# Fitting a nanobody to the helices of TV0719

How does a binder grip a surface where acidic side chains lie among hydrophobic ones? Covering a carboxylate strips away its water, a cost that new interactions must repay. The helices of TV0719, an uncharacterized protein from Thermoplasma volcanium, pose this problem to a nanobody. All structures and outcomes here are computed predictions, untested by experiment.

Target sequence: MVSFSYKGNLIEIIEGDITDVNCEAIVNAANPSLMGGGGVDGAIHLKGGKTIDLECAELRRTKWPKGLPPGEADITSGGKLKAKYVIHTVGPIYRGQEEDAETLYSSYYRSLEIAKIHGIKCIAFPAISTGIYGYPFEEASVIALKAVTDFLSNKEGYIIKFVLYGQARYQTFVSLASDFLMAYNP

Starting nanobody: QVQLVESGGGLVQPGGSLRLSCAASGFTVSDHIMTWVRQAPGKGPEWIAVILKSGYTLRTDSTKGRFTISRDNAKNTLYLQMTSLKPEDTALYYCAKPKTDPSLKEYRGPGTQVTVSS

Predicted starting complex, target first:
């Protein structure tokens, strides 16, 4: 784990499983159905249990009958997870277009706005859209760092965790974050 | 072998504009994330603009939208268009190919000085 300071906030980078992270909220890389899938999404629904499934179904019945749009986010309880809450967001399927970067930015930023509305100060993110959705990891990482630092630019007391699966992704993210945040971490 | 050379700096009055250039050789700029970084006296370096491999650009809040990164792939050259310059923008400006692994080397140029003063 490595840590960076940014304007009275803490940014932590962790190699591991997001479902094991100690944070008030974890972010789920969801699909529009909210009904689960593979990867991080599958692990969250499995370990969170029936409560998450039922709350996601209620969101689909009431607020999102056509599915959660890419770039949007919404919240459920954490069910059986360590985290008290899960923030579900849908990232873009990568096509190489500028809209993909805007949508990915929005997934991070909207998740943080949802956390703020609920008074949540510790939020953990997976690497959104970098699995089956095909977003190139290095570019997605820079977008994530930009979205988080934009949100934090006039705020303090937040702990933002980036949870990366595997050492190669962890090392790449650490390297990019170190350069991105070097003005605040001499 | 790998080389980045910045130009276009100088003395400019507050409110003025400058266009910085970064000529690259030994690698193709469009194959990498590229950045403009500035370092003011007594301060650490600061990323101010980023261009992704896709061509998507990002800017920091500190420049408040006044600075725009671009590239010309045919010339293998990176640009920084600066407008509405302020005294606090006085710094050494350099372009860089950031490292993507802690064990790799960052490539940067020697920089070009921008001084904003009446």
């Amino acid at each position: 784990m490595v840590s960076f300071s940014y304007k009275g906030n803490l940014i932590e980078i962790i190699e591991g499983d997001i479902t094991d992270v100690n944070c008030e909220a974890i972010v789920n890389a969801a699909n529009p159905s909210l009904m689960g899938g593979g990867g991080v999404d599958g692990a969250i629904h499995l370990k969170g249990g029936k409560t998450i499934d039922l709350e996601c179904a209620e969101l689909r019945r009431t607020k999102w009958p056509k599915g959660l749009p890419p770039g949007e986010a919404d919240i459920t309880s954490g069910g059986k997870l360590k985290a008290k809450y899960v923030i579900h967001t849908v990232g873009p399927i990568y096509r190489g277009q500028e809209e993909d970067a805007e949508t990915l930015y929005s997934s991070y930023y909207r998740s943080l706005e949802i956390a703020k509305i609920h008074g949540i100060k510790c939020i953990a993110f997976p690497a959104i859209s970098t699995g089956i959705y095909g977003y190139p990891f290095e570019e997605a990482s820079v977008i994530a760092l930009k979205a988080v630092t934009d949100f934090l630019s006039n705020k303090e007391g937040y702990i933002i965790k980036f949870v990366l699966y595997g050492q190669a992704r962890y090392q790449t993210f650490v390297s990019l974050a170190s350069d991105f945040l070097m003005a605040y971490n001499p | 072998q790998v080389q980045l050379v910045e130009s276009g700096g100088g003395l400019v009055q507050p409110g003025g504009s400058l266009r910085l250039s970064c000529a690259a050789s030994g690698f193709t700029v469009s194959d990498h994330i590229m950045t403009w970084v500035r370092q003011a006296p007594g301060k650490g370096p600061e990323w101010i603009a980023v261009i992704l491999k896709s061509g998507y650009t990002l800017r920091t809040d500190s420049t408040k939208g006044r600075f725009t990164i671009s590239r010309d792939n045919a010339k293998n050259t990176l640009y920084l268009q600066m407008t509405s310059l302020k005294p606090e923008d006085t710094a050494l400006y350099y372009c860089a190919k950031p490292k993507t692994d802690p064990s790799l080397k960052e490539y940067r140029g020697p920089g070009t000085q921008v001084t904003v003063s009446s």

Numbering runs sequentially along each chain, without an antibody scheme. Every change is made in the binder, whose binding loops are CDR1, CDR2 and CDR3.

## CDR3 along the target helix

Problem: What happens when CDR3 receives the change Asp101 to Ser?

Solution: Predicted affinity holds about level, and Asp101 stays. Either residue hydrogen-bonds to target Ser175 through its backbone, which may be why the side chain matters little.

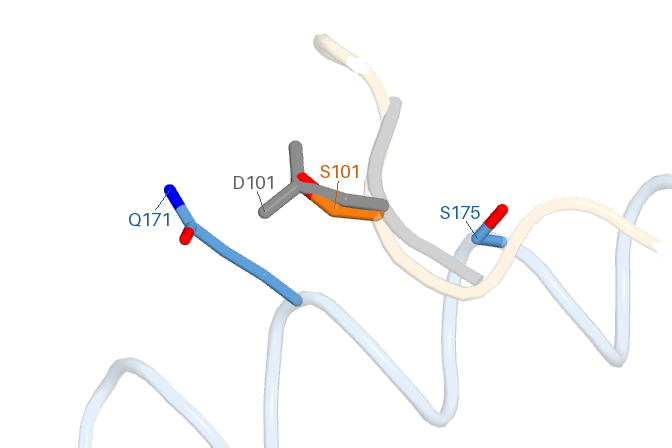
Asp101 to Ser beside target Gln171 and Ser175, with the old side chain gray, the new one orange and target residues blue. Dashes in these pictures mark polar contacts in a single prediction; only those that persist from model to model count as bonds in the text.

Problem: How do Lys99 to Arg and Glu106 to Arg, both in CDR3, fare together?

Solution: The pair is predicted to bind more tightly and gives the best design so far. Glu106 places a negative charge near target Asp179, whereas Arg106 forms a salt bridge with it and hydrogen-bonds to target Ser178. Arg99 keeps the backbone bond to target Ser175 and adds a backbone bond and salt bridge to Asp179. Better charge matching probably helps, though this step cannot divide the credit.

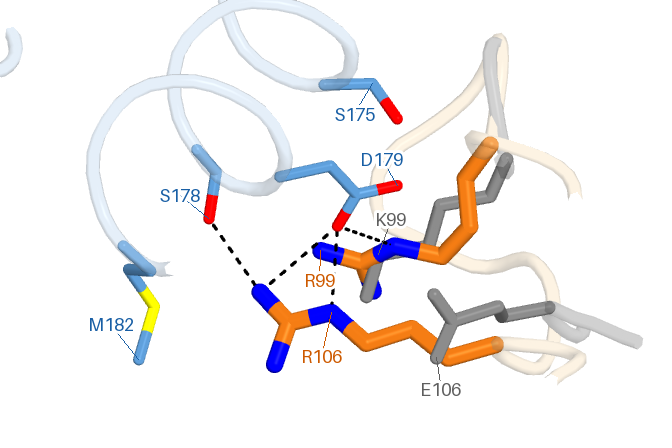
Lys99 to Arg and Glu106 to Arg, with target Ser175, Ser178, Asp179 and Met182.

## The loops across the helical face

Problem: What follows from Lys53 to Gln in CDR2 with Pro102 to Leu in CDR3?

Solution: The calculation shows no clear preference, so neither is kept. Gln53 replaces a salt bridge to target Glu138 with a hydrogen bond. Leu102 rests against target Val174 and Ser175, where proline meets Gln171 and Ser175. Both trade one interaction for another.

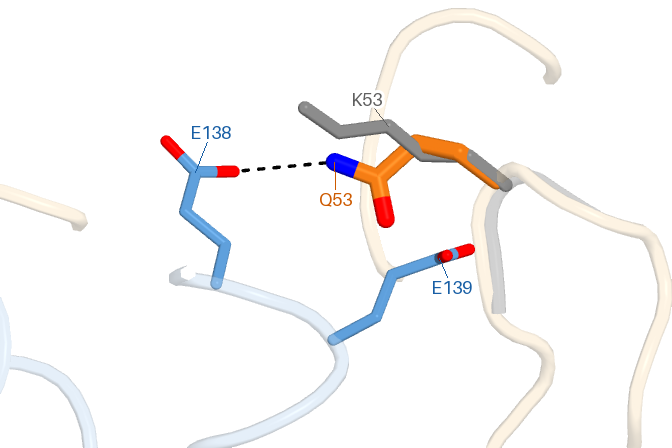
Lys53 to Gln beside target Glu138 and Glu139.

Problem: Suppose the changes are Arg59 to Asp in CDR2 and Pro102 to Asn. What then?

Solution: The predicted loss is large, and both are dropped. Asp59 retains the backbone bond to target Lys146, and Asn102 hydrogen-bonds to target Gln171 but leaves Ser175. Elsewhere, binder Lys53 loses its salt bridge, and CDR3 loses backbone bonds to target Thr172 and Ser175. That loosening may be the cause, and either change could be responsible.

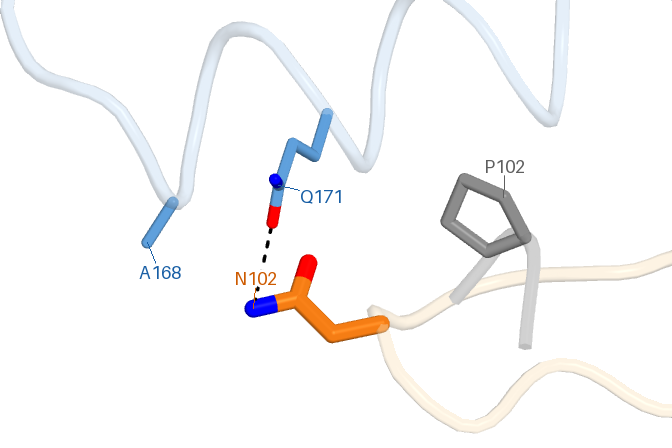
Pro102 to Asn near target Ala168 and Gln171, with the old binder laid onto the new pose.

Problem: How does the design respond to Thr100 to Asn with Pro102 to Tyr?

Solution: Predicted affinity falls sharply, so the pair is discarded. Thr100 nestles against target Glu138 and Thr172, with a backbone bond to the latter, while Asn100 finds no lasting partner. Tyr102 reaches target Val174 and Ser175, but the whole nanobody sits differently, suggesting that the altered loop cannot support the earlier fit.

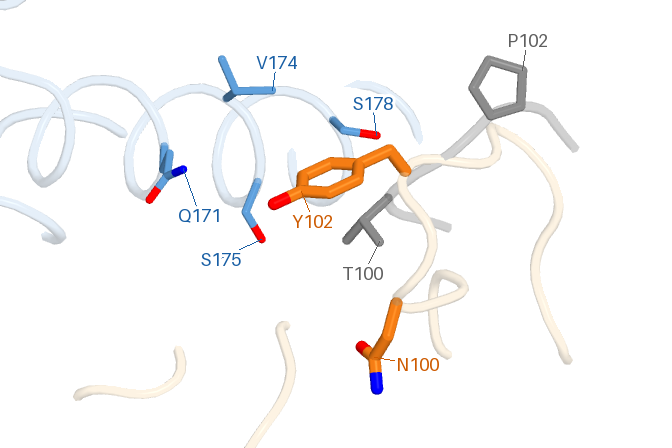
Thr100 to Asn and Pro102 to Tyr with target Gln171, Val174, Ser175 and Ser178, the old binder overlaid on the new pose.

Problem: Within CDR2, what do Lys53 to Tyr and Arg59 to Gln do?

Solution: This variant is predicted to bind more weakly and is set aside. Tyr53 lies against target Glu138 and Glu139, with a hydrogen bond replacing the salt bridge. Gln59 only grazes target Lys146, losing its backbone bond, and binder Leu58 also parts from that lysine. The poorer fit there may contribute.

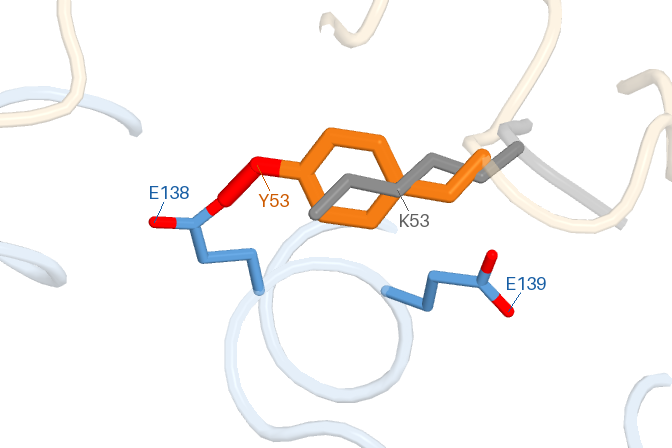
Lys53 to Tyr beside target Glu138 and Glu139.

Problem: What comes of adding aromatic rings, with Ile33 to Trp in CDR1 and Leu58 to Tyr in CDR2?

Solution: The combination is strongly disfavored by the calculation and goes no further. Ile33 touches target Glu138 and Glu139; tryptophan stretches from Glu138 to target Thr172, Ser175 and Leu176 and hydrogen-bonds to Asp179. Tyr58 adds target Val142 and Phe180 to the Lys146 contact. However, the binder shifts, and its Leu52 leaves target Ile143. The added bulk plausibly displaces neighboring contacts.

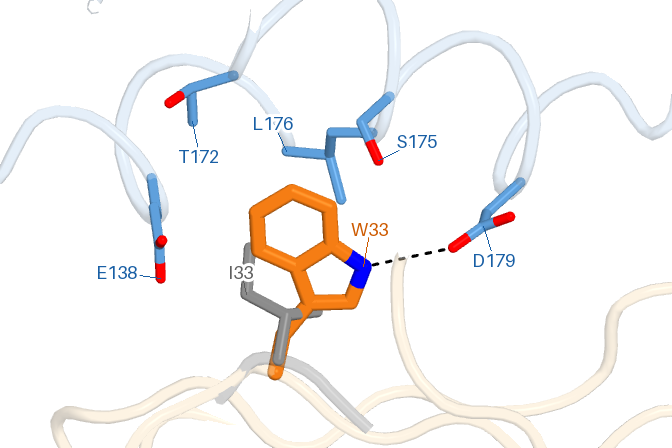
Ile33 to Trp among target Glu138, Thr172, Ser175, Leu176 and Asp179, with the old binder superimposed on the new pose.

Problem: What is the effect of Ser54 to His in CDR2 with Pro98 to His in CDR3?

Solution: Together they are predicted to be tolerated, without a gain, and are not adopted. The old residues only brush the target. His54 hydrogen-bonds to target Tyr94, and His98 lies against target Asp179 and Phe180. Losses elsewhere, including binder Arg59's backbone bond to target Lys146, may offset these additions.

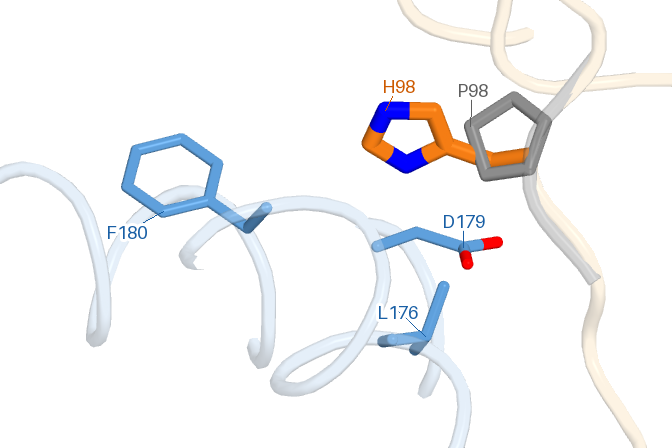
Pro98 to His near target Leu176, Asp179 and Phe180.

## Around target Glu138 and Asp179

Problem: Where do Arg99 to Ser and Pro102 to Val leave the design?

Solution: Predicted binding is much the same, and the best design so far stands. Ser99 gives up the salt bridge but preserves backbone bonds to target Ser175 and Asp179, while Val102 exchanges target Gln171 for Val174. The salt bridge from binder position 99 thus appears dispensable, at least with Arg106 present.

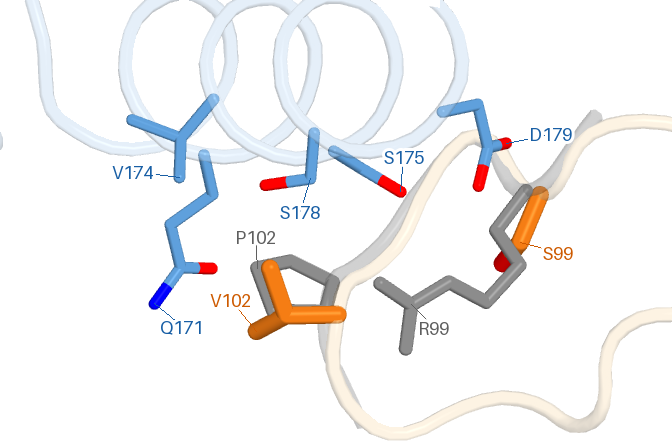
Arg99 to Ser and Pro102 to Val, with target Gln171, Val174, Ser175, Ser178 and Asp179.

Problem: What about Thr100 to His combined with Arg106 to Val?

Solution: This step is predicted to be very damaging and is rejected. His100 hydrogen-bonds to target Glu138 and Thr172, and its backbone bond moves to target Ser175. Val106 touches target Asp179 but loses arginine's salt bridge and its bond to target Ser178. A nonpolar group against a carboxylate is probably costly, although the larger histidine may share the blame.

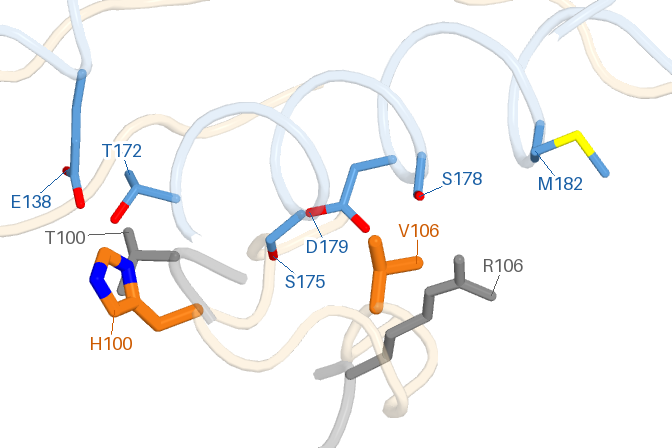
Thr100 to His and Arg106 to Val, with target Glu138, Thr172, Ser175, Ser178 and Asp179.

Problem: What does Lys53 to Gln do alone?

Solution: Predicted affinity rises, and Gln53 joins both arginines in the best design so far. Glutamine again swaps the salt bridge to target Glu138 for a hydrogen bond, retaining the packing and backbone bond at target Glu139. These contacts do not explain the gain, or its absence when Leu102 accompanies the change.

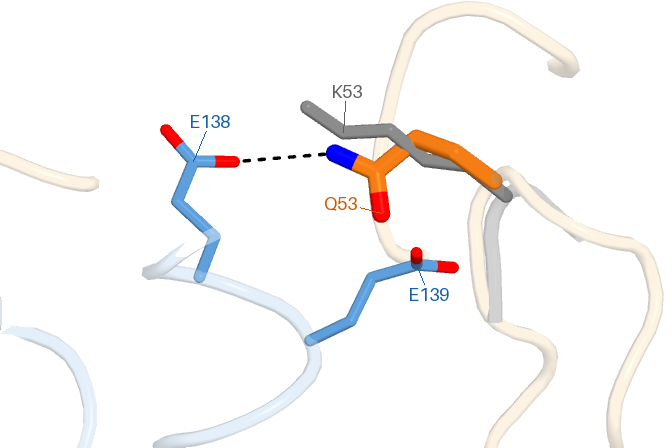
Lys53 to Gln next to target Glu138 and Glu139.

Problem: What results from replacing CDR3's prolines, Pro98 to Leu and Pro102 to Leu?

Solution: The pair is favored by the calculation, and both carry forward. Where Pro98 touches target Asp179, Leu98 meets target Leu176 and makes a backbone bond to target Tyr184, which binder Ala96 and Lys97 now also engage. Leu102 moves from target Gln171 to Val174. Hydrophobic matching and a freer backbone could both help.

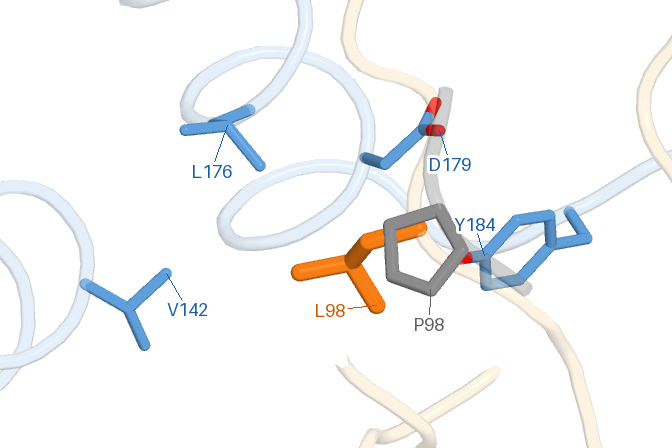
Pro98 to Leu among target Val142, Leu176, Asp179 and Tyr184.

Problem: What if one of those changes is reversed, Leu102 to Pro?

Solution: Predicted affinity hardly moves, and Leu102 remains. Proline returns from target Val174 to Gln171, still touching Ser175. Since the design does about as well without Leu102, the preceding gain probably comes mainly from Leu98.

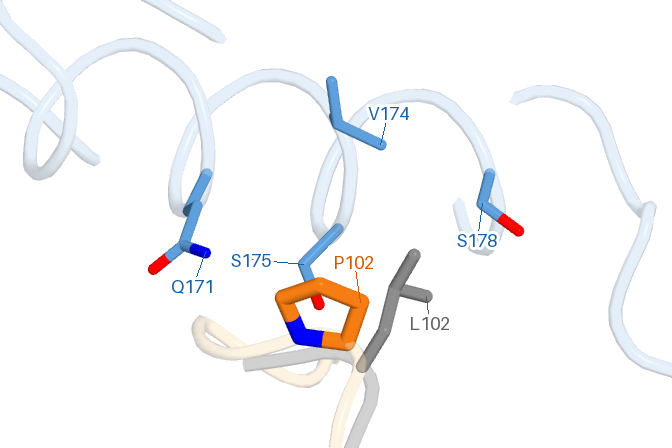
Leu102 to Pro near target Gln171, Val174, Ser175 and Ser178.

Problem: How does the design take Gln53 to Glu?

Solution: The change is predicted to be neutral, so Gln53 stays. Glutamate loses the hydrogen bond to target Glu138 and brings negative charge close to both Glu138 and Glu139, though the backbone bond to the latter survives. The contacts leave unexplained why repulsion brings no clear penalty.

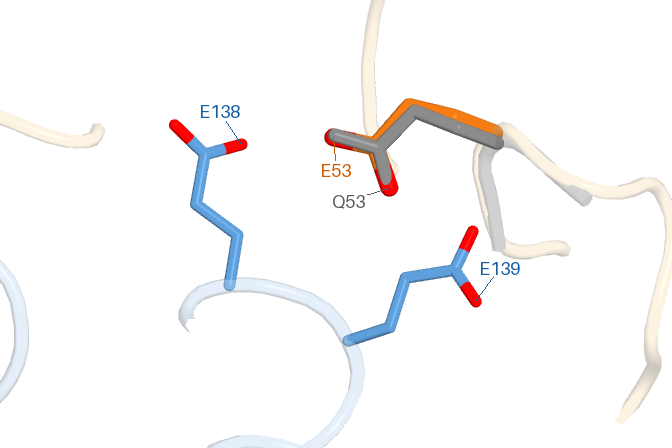
Gln53 to Glu beside target Glu138 and Glu139.

Problem: What do Leu52 to Ile in CDR2 and Thr100 to Asn bring?

Solution: They bring a predicted loss, and neither is retained. Ile52 keeps target Glu139 and Ile143 but misses Val142. Asn100 gains a hydrogen bond to target Glu138 and loses contact with Thr172. Side-chain shape may matter at either position, since both give up packing.

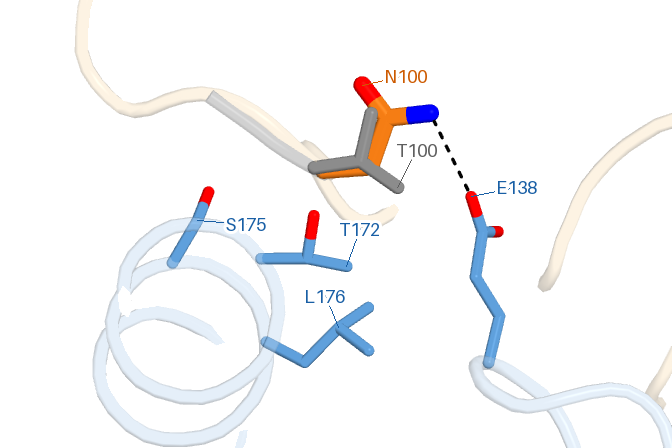
Thr100 to Asn near target Glu138, Thr172, Ser175 and Leu176.

## The whole interface

The best design overall carries Lys53 to Gln, Pro98 to Leu, Lys99 to Arg, Pro102 to Leu and Glu106 to Arg. It is predicted to bind far more tightly than the starting nanobody, and its interface is modelled with confidence.

Final sequence: QVQLVESGGGLVQPGGSLRLSCAASGFTVSDHIMTWVRQAPGKGPEWIAVILQSGYTLRTDSTKGRFTISRDNAKNTLYLQMTSLKPEDTALYYCAKLRTDLSLKRYRGPGTQVTVSS

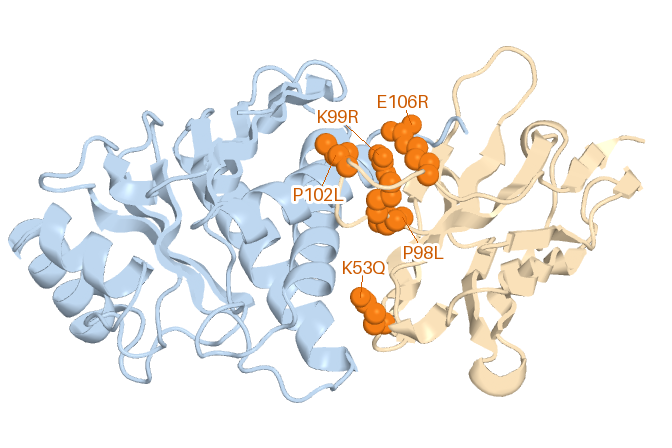
The final complex, with the target pale blue, the binder pale orange and side chains that differ from the start as orange spheres.

The predictions favor a binder with a positive side chain, Arg106, at target Asp179, and a hydrophobic Leu98 against target Leu176. At binder position 53 they prefer glutamine to lysine and tolerate glutamate, so an acidic neighbor does not always call for a positive charge. Positions 99 and 101 bond through the backbone and accept serine, while 102 accepts proline, valine or leucine.

They also favor keeping the binder's compact Thr100 against target Glu138 and Thr172, its aliphatic Ile33, Leu52 and Leu58 around target Val142, and its Arg59 beside target Lys146, although this evidence comes from paired changes. With the same caution, they argue against bulky rings at 33 and 58 together, asparagine or histidine at 100, and a nonpolar residue at 106.